# Minibinder variants against ribulose-phosphate 3-epimerase

The target was ribulose-phosphate 3-epimerase from Mycoplasmatota.

Target sequence: MRKIAASLLNVENNEKANTTNTLIENGLTWVHYDIMDGIFVPATALTLEDVTKNVDLTEKHFVDIHLMVSTAENYIEKFKDVADLITFHHESESYEVGLEIVKNNQNRGFKQGIALNPKTNIEQIYDYIPFVDVVLVMSVQPGAGGQKFNENALNKISKLRKYIDERGLDVIIEVDGGINNITGPQAFDAGADVLVSGSYLCSEPTEERLNSIKGK

Starting binder sequence: MLTFEELKEIFKKYAKKYLEKGLEVTGKTEEEFYEKAYFIYLNVYNPDGEPITEEEYAELFKKLQ

This is the structural model for those sequences.
Amino acid sequence: MRKIAASLLNVENNEKANTTNTLIENGLTWVHYDIMDGIFVPATALTLEDVTKNVDLTEKHFVDIHLMVSTAENYIEKFKDVADLITFHHESESYEVGLEIVKNNQNRGFKQGIALNPKTNIEQIYDYIPFVDVVLVMSVQPGAGGQKFNENALNKISKLRKYIDERGLDVIIEVDGGINNITGPQAFDAGADVLVSGSYLCSEPTEERLNSIKGK
Amino acid sequence: MLTFEELKEIFKKYAKKYLEKGLEVTGKTEEEFYEKAYFIYLNVYNPDGEPITEEEYAELFKKLQ
Repeated sequence: MRKIAASLLNVENNEKANTTNTLIENGLTWVHYDIMDGIFVPATALTLEDVTKNVDLTEKHFVDIHLMVSTAENYIEKFKDVADLITFHHESESYEVGLEIVKNNQNRGFKQGIALNPKTNIEQIYDYIPFVDVVLVMSVQPGAGGQKFNENALNKISKLRKYIDERGLDVIIEVDGGINNITGPQAFDAGADVLVSGSYLCSEPTEERLNSIKGK
Repeated sequence: MLTFEELKEIFKKYAKKYLEKGLEVTGKTEEEFYEKAYFIYLNVYNPDGEPITEEEYAELFKKLQ
């Protein structure tokens, strides 16, 4: 699988729906909605109302909710009915609580993911992998757009791909941060399945730009 | 490295809106919320023993205003 998800973080609110529909017409299937509570990251972003509005105004797409929040269970409950995928950060909960969350949310009608920050080693989330559908590798610090891709993420992606494949697990590797026509092909070649692109893609939402992230 | 009390003072000065929203969403007590914020500070803002300073942490929240 080599898919692109669009992050609307840096798209003006009155342009989010139009940008989304343009991208879908050009082959996009995933929209990555960034949720920030001002505590886990020093920023705020989309509300449930903002996400619901964009979903209602746009063509059908995979609703990819990225929770950058300090209270994962509260936000999971809040977004469960709009989301196809809900991902929370390993770093936002203690090991035991985070593991309990992923175990308890299996088979609830949405896919679930676990995310890790650039400085977090993949070994810290190995026990979560059997219970999730997606691992989200952050290649930048969460909470702001326009940051440069951290090349250390490529080694992390490769190690994670090997870990998953050796165990026959059906888990998607998603990567977010600094994805463009150079870093996109590198991340896919390292073993990623889905790449999140924000400003690079949304500033020129064309089929050509989508294909450039894939290396075409 | 920030202490718990120093972190609470930063929230009171610069992040009151985020505290109020967090309490509304979670239904937690104010103290429980600060305990969670301190957990996040230790695990996200200070993961490798090179802590951001009190001034640097405060600046992050000033920029959100």

All structures and effects on binding were computed, not measured.

## 1. Y18N/A37M

Y18N/A37M left predicted binding about the same, and the starting design remained the parent. In binder helix 2, Y18 had packed against target G38 and T44, whereas N18 hydrogen-bonded to the backbone of G38 and P42. In helix 3, M37 rested on target I39, which alanine had only grazed. Binder K21 and N43 also gained contacts, while V25 lost target Y75. The gains and losses may have cancelled.

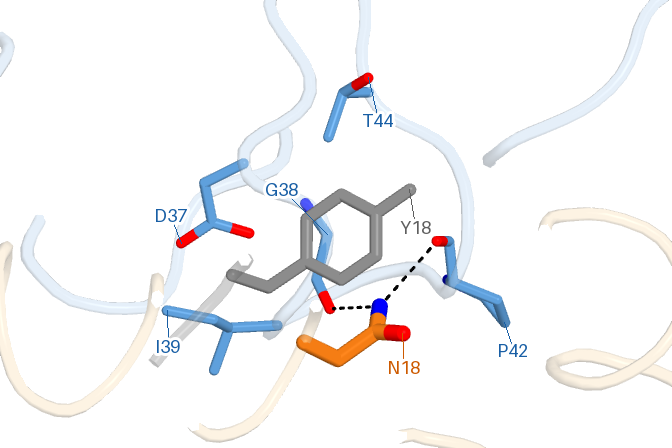
Y18N near target G38, P42 and T44, with the old side chain gray, the new one orange and target residues blue. Each close-up shows one of several predicted models, with close polar atoms joined by dashes; only those that persist from model to model count as bonds in the text.

## 2. F11V/F33Q

The calculation disfavored F11V/F33Q, and the parent was kept. Both binder phenylalanines had packed against target I39, and the variant could not be placed reliably. A smaller residue and a polar one probably covered this hydrophobic side chain less well, although their effects were not separated.

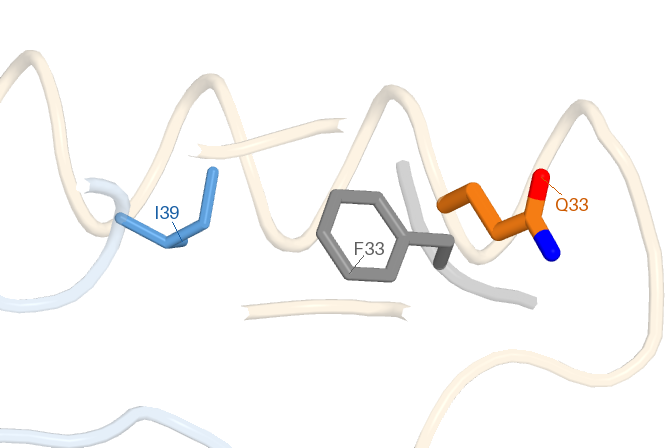
F33Q beside target I39, with the variant superimposed on the parent's pose.

## 3. V44Q/P47E

With V44Q/P47E, computed binding went down, and neither change was retained. Binder V44 had touched target F40, and P47, in a loop, had lain against target K119. No dependable binding mode emerged. Glutamine may have been too polar for the aromatic ring, or removing proline may have loosened the loop.

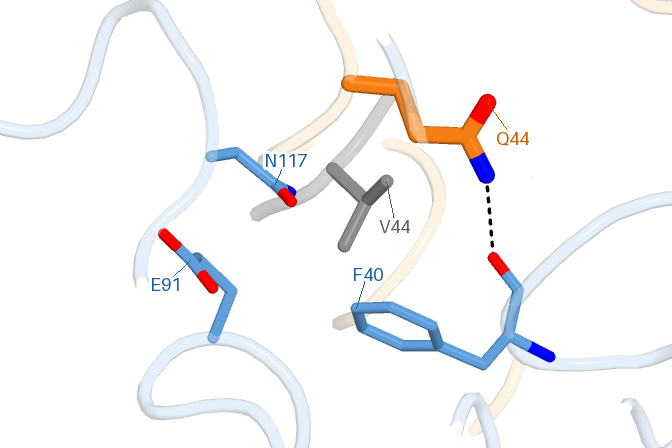
V44Q with target F40, E91 and N117.

## 4. I40M

I40M made the design less likely to bind, by the model, and was discarded. Binder I40, in helix 3, had nestled among target I39, F40, S70 and S92. The variant's placement was uncertain, but a longer, more flexible methionine plausibly suited this site less well than branched isoleucine.

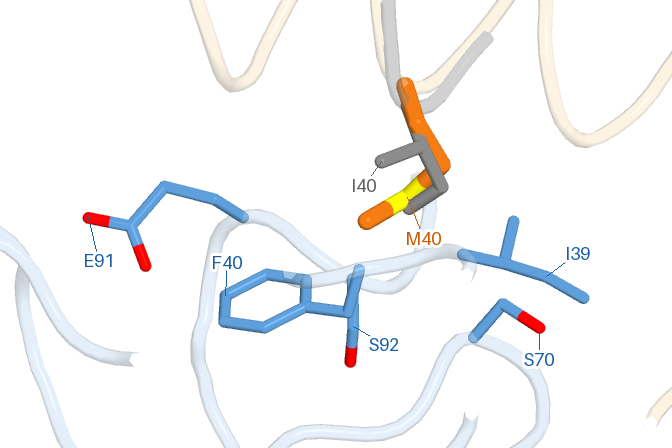
I40M among target I39, F40, S70 and S92.

## 5. K36N/P47Y

Predicted binding was weaker for K36N/P47Y, so the parent stood. Binder K36 had hydrogen-bonded to the backbone of target S70 and S92 and formed a salt bridge with E93. Short, neutral asparagine was unlikely to reproduce that arrangement. However, the new contacts could not be assigned, and replacing binder P47 beside target K119 may also have mattered.

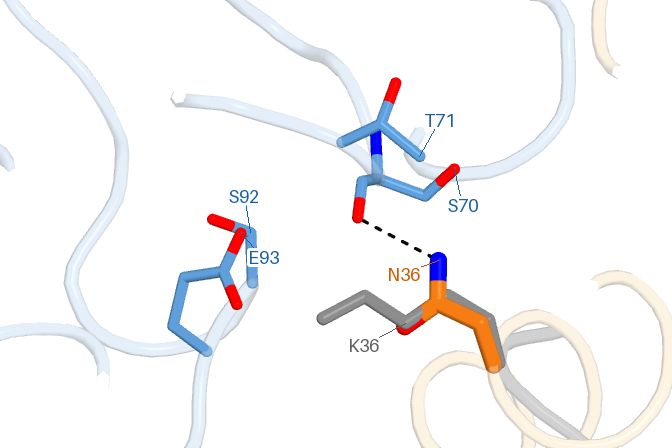
K36N near target S70, S92 and E93.

## 6. F39Y/I40W

The modelled interface deteriorated with F39Y/I40W, and both changes were dropped. Binder F39 had lain against target E93 and S94, next to the site holding binder I40. The variant had no well-defined position on the target. Tryptophan may have been too bulky, though a cost from the tyrosine hydroxyl could not be excluded.

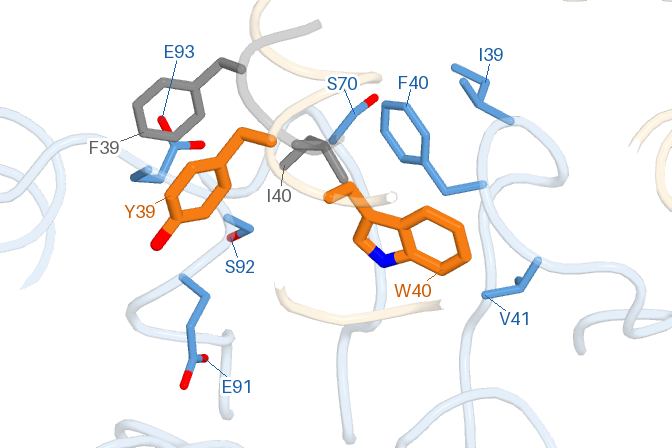
F39Y/I40W with target I39, F40, S70, S92 and E93.

## 7. I40V/L60F

I40V/L60F was disfavored by the calculation and was not carried forward. Binder L60, in helix 4, had packed against target P42. Valine may have underfilled the site beside target I39 and F40, or phenylalanine may have crowded P42. The modelled complex was too uncertain to distinguish these possibilities.

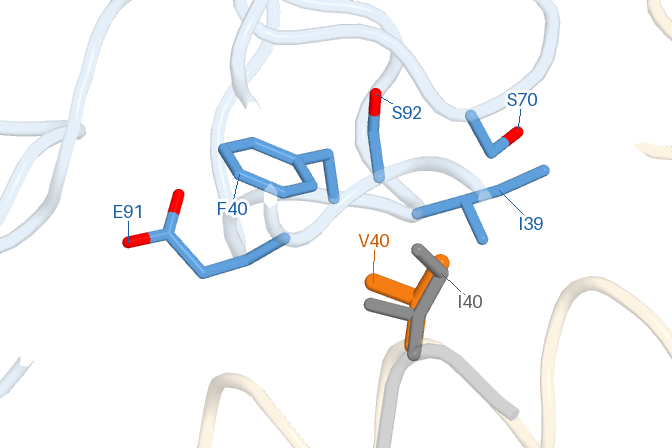
I40V among target I39, F40, S70 and S92.

## 8. Y18A

Y18A made predicted binding much stronger, and this variant became the parent. Binder A18 kept the contact with target G38 and gave up that with T44. A methyl group probably let helix 2 sit against the glycine more comfortably than a large ring did. Asparagine, tested alongside A37M, had brought no such gain, suggesting a preference for a very small, nonpolar side chain.

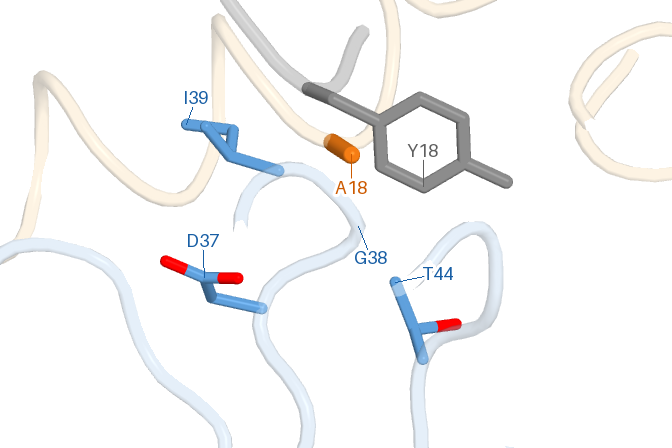
Y18A beside target D37, G38, I39 and T44.

## 9. G22F/F61Y

Computed binding went up with G22F/F61Y, and both changes were adopted. Binder G22 had made no lasting target contact, whereas F22 reached from helix 2 to target I39 and T71. In helix 4, Y61 preserved the ring's packing against target P42 and added a hydrogen bond to the I39 backbone. Either change could explain the gain. Elsewhere, binder I40 picked up target I39 and binder N43 bonded to the target E91 backbone, while binder F11 and Y45 lost packing contacts.

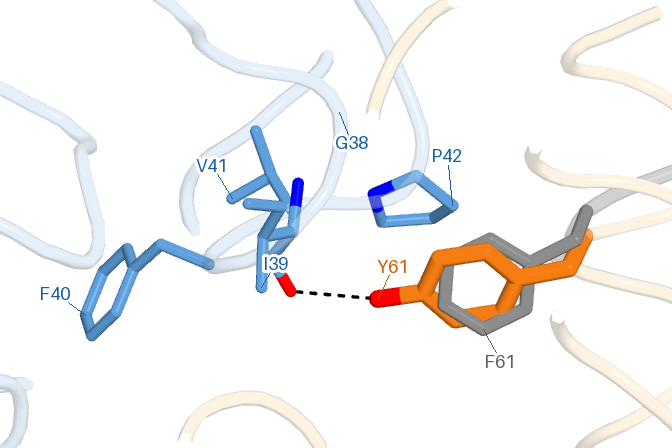
F61Y along the target loop from G38 to P42.

## 10. L64A

The modelled interface improved with L64A, which was carried forward. Near the end of binder helix 4, leucine had contacted target G38 and A43, whereas alanine touched P42. The smaller side chain may have allowed the helix to settle more easily against this loop.

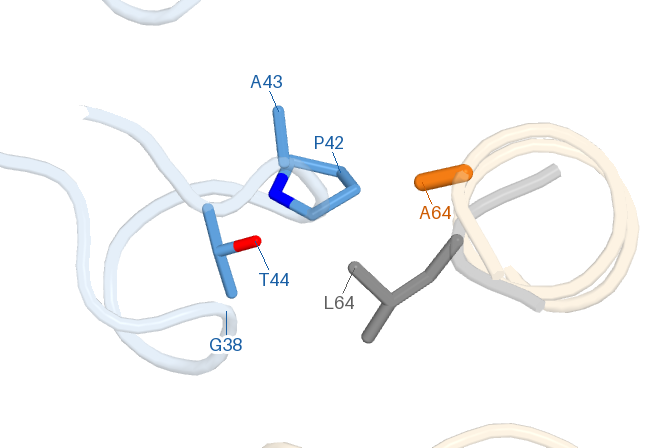
L64A near target G38, P42 and A43.

## 11. I40M

On the updated parent, I40M sharply lowered computed binding and was rejected. Methionine touched the same target residues as isoleucine: I39, F40, S70 and S92. Binder N43 lost its hydrogen bond to target E91, while binder P47 gained contact with target K119. These shifts did not readily explain so large a drop, but together with trial 4 the result suggested that side-chain shape mattered here.

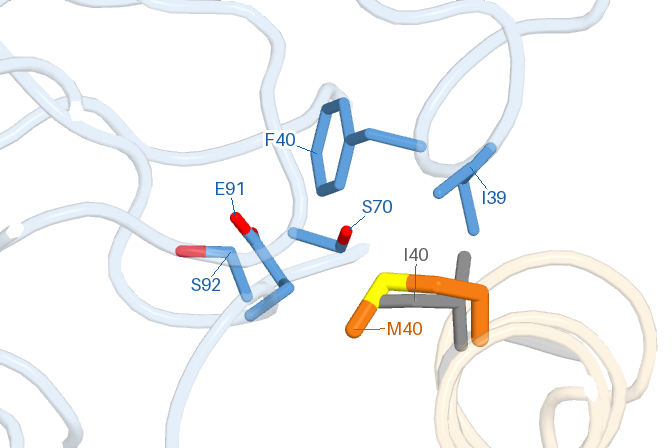
I40M with target I39, F40, S70, E91 and S92.

## 12. F39N/L60F

By the model, F39N/L60F was far less likely to bind, and the parent was retained. Binder F39 had covered target E93 and S94, and binder L60 had met target P42, but the variant gave no trustworthy arrangement. Losing the broad aromatic surface at position 39 or adding bulk at 60 could have been responsible. Neither change was tested alone.

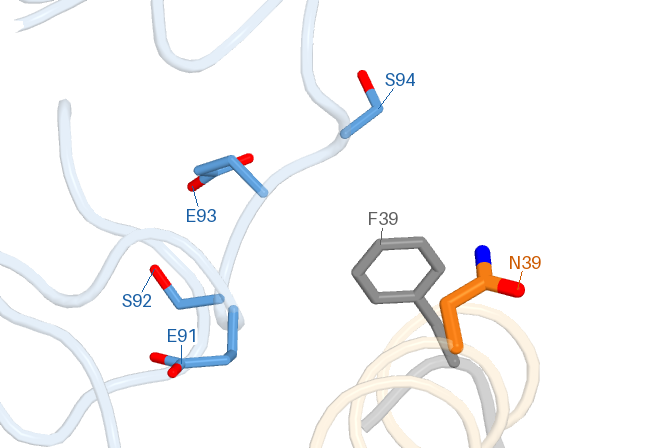
F39N beside target E91, S92, E93 and S94.

## 13. Y45E

Y45E weakened predicted binding and was set aside. Binder Y45, in helix 3, had hydrogen-bonded to the backbone of target F40, whereas glutamate made no persistent target contact. Its shorter, negatively charged side chain presumably could not stand in for the tyrosine hydroxyl.

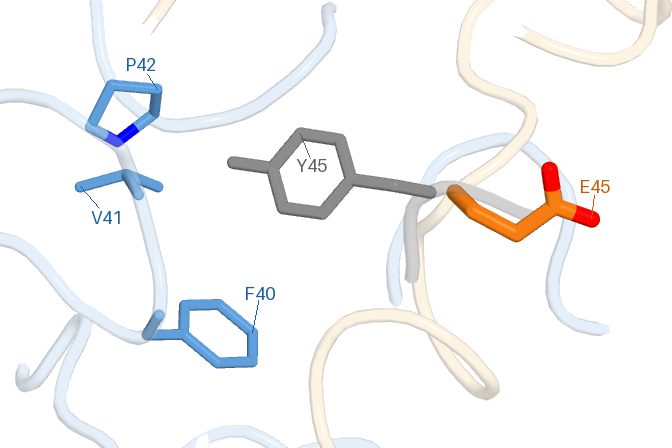
Y45E near target F40, V41 and P42.

## 14. Y61M

The calculation strongly disfavored Y61M, so tyrosine stayed. Methionine still packed against target P42 but lacked the hydrogen bond to the I39 backbone, which binder Y45 now engaged. Binder A18 shifted from target G38 to I39, and binder F22 and N43 lost their contacts with target I39 and E91, respectively. Y61 therefore appeared to help hold the wider interface in position.

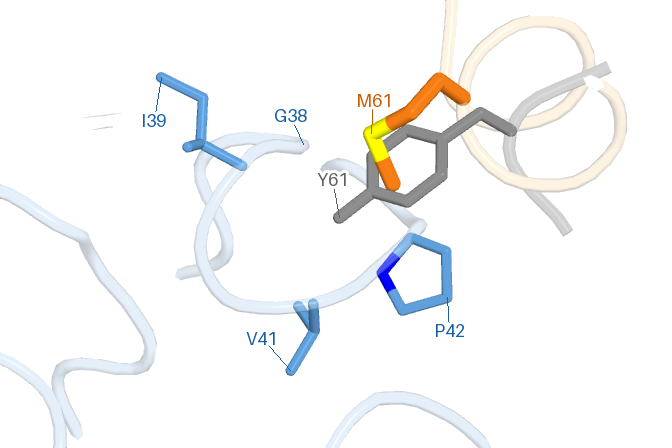
Y61M with target G38, I39, V41 and P42.

## 15. K36R/P51D

Predicted binding was stronger with K36R/P51D, and both changes were kept. Binder R36 retained the backbone hydrogen bonds to target S70 and S92 and the salt bridge with E93, though not lysine's packing against S70. Binder V44 gained contact with target E91. At binder loop position 51, neither residue engaged the target consistently. Arginine's broad guanidinium group may have bridged its partners better, but an indirect effect of P51D remained possible.

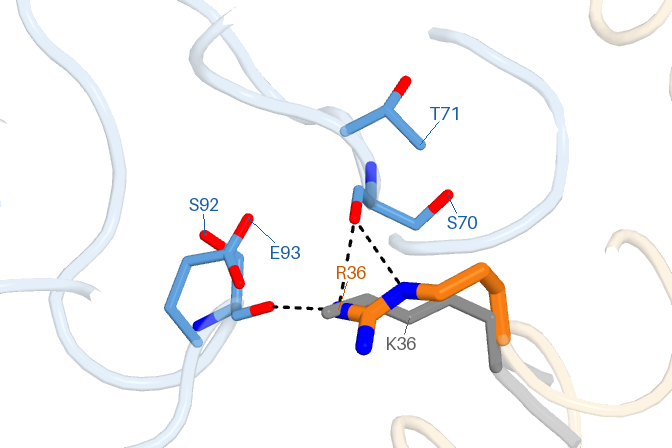
K36R near target S70, S92 and E93.

## Resulting design and interface preferences

The best design carried Y18A/G22F/K36R/P51D/F61Y/L64A. Its predicted binding was much stronger than that of the starting design, and its interface was modelled with confidence.

Final binder sequence: MLTFEELKEIFKKYAKKALEKFLEVTGKTEEEFYERAYFIYLNVYNPDGEDITEEEYAELYKKAQ

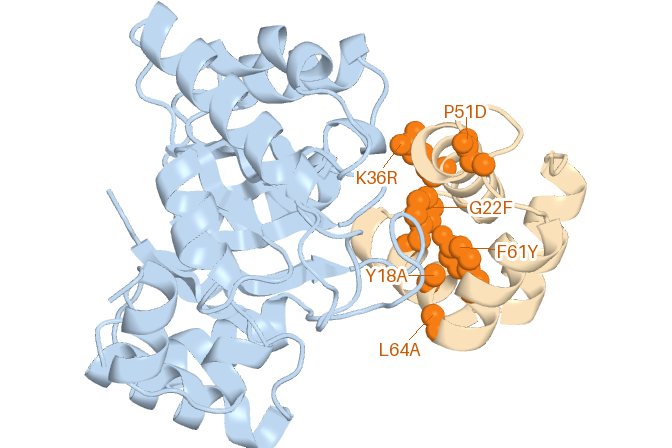
The whole final complex, with the target pale blue, the binder pale orange and side chains that differ from the start shown as orange spheres.

The predictions favored a binder that combined nonpolar packing around the target's G38 to P42 loop with hydrogen bonds to its backbone. Single changes gave the clearest support for alanine at binder positions 18 and 64, isoleucine at 40, and hydrogen-bonding tyrosines at 45 and 61. Paired changes suggested, less directly, phenylalanines at binder positions 22 and 33 against target I39, another at 39 against target E93, and a long, positive side chain at 36 to reach target S70, S92 and E93.

The calculations argued against bulky residues at binder positions 18 and 64, methionine at 40 or 61, and glutamate at 45. On the weaker evidence of paired changes, they also discouraged resizing I40, enlarging L60, or placing polar amides at 33, 36, 39 or 44.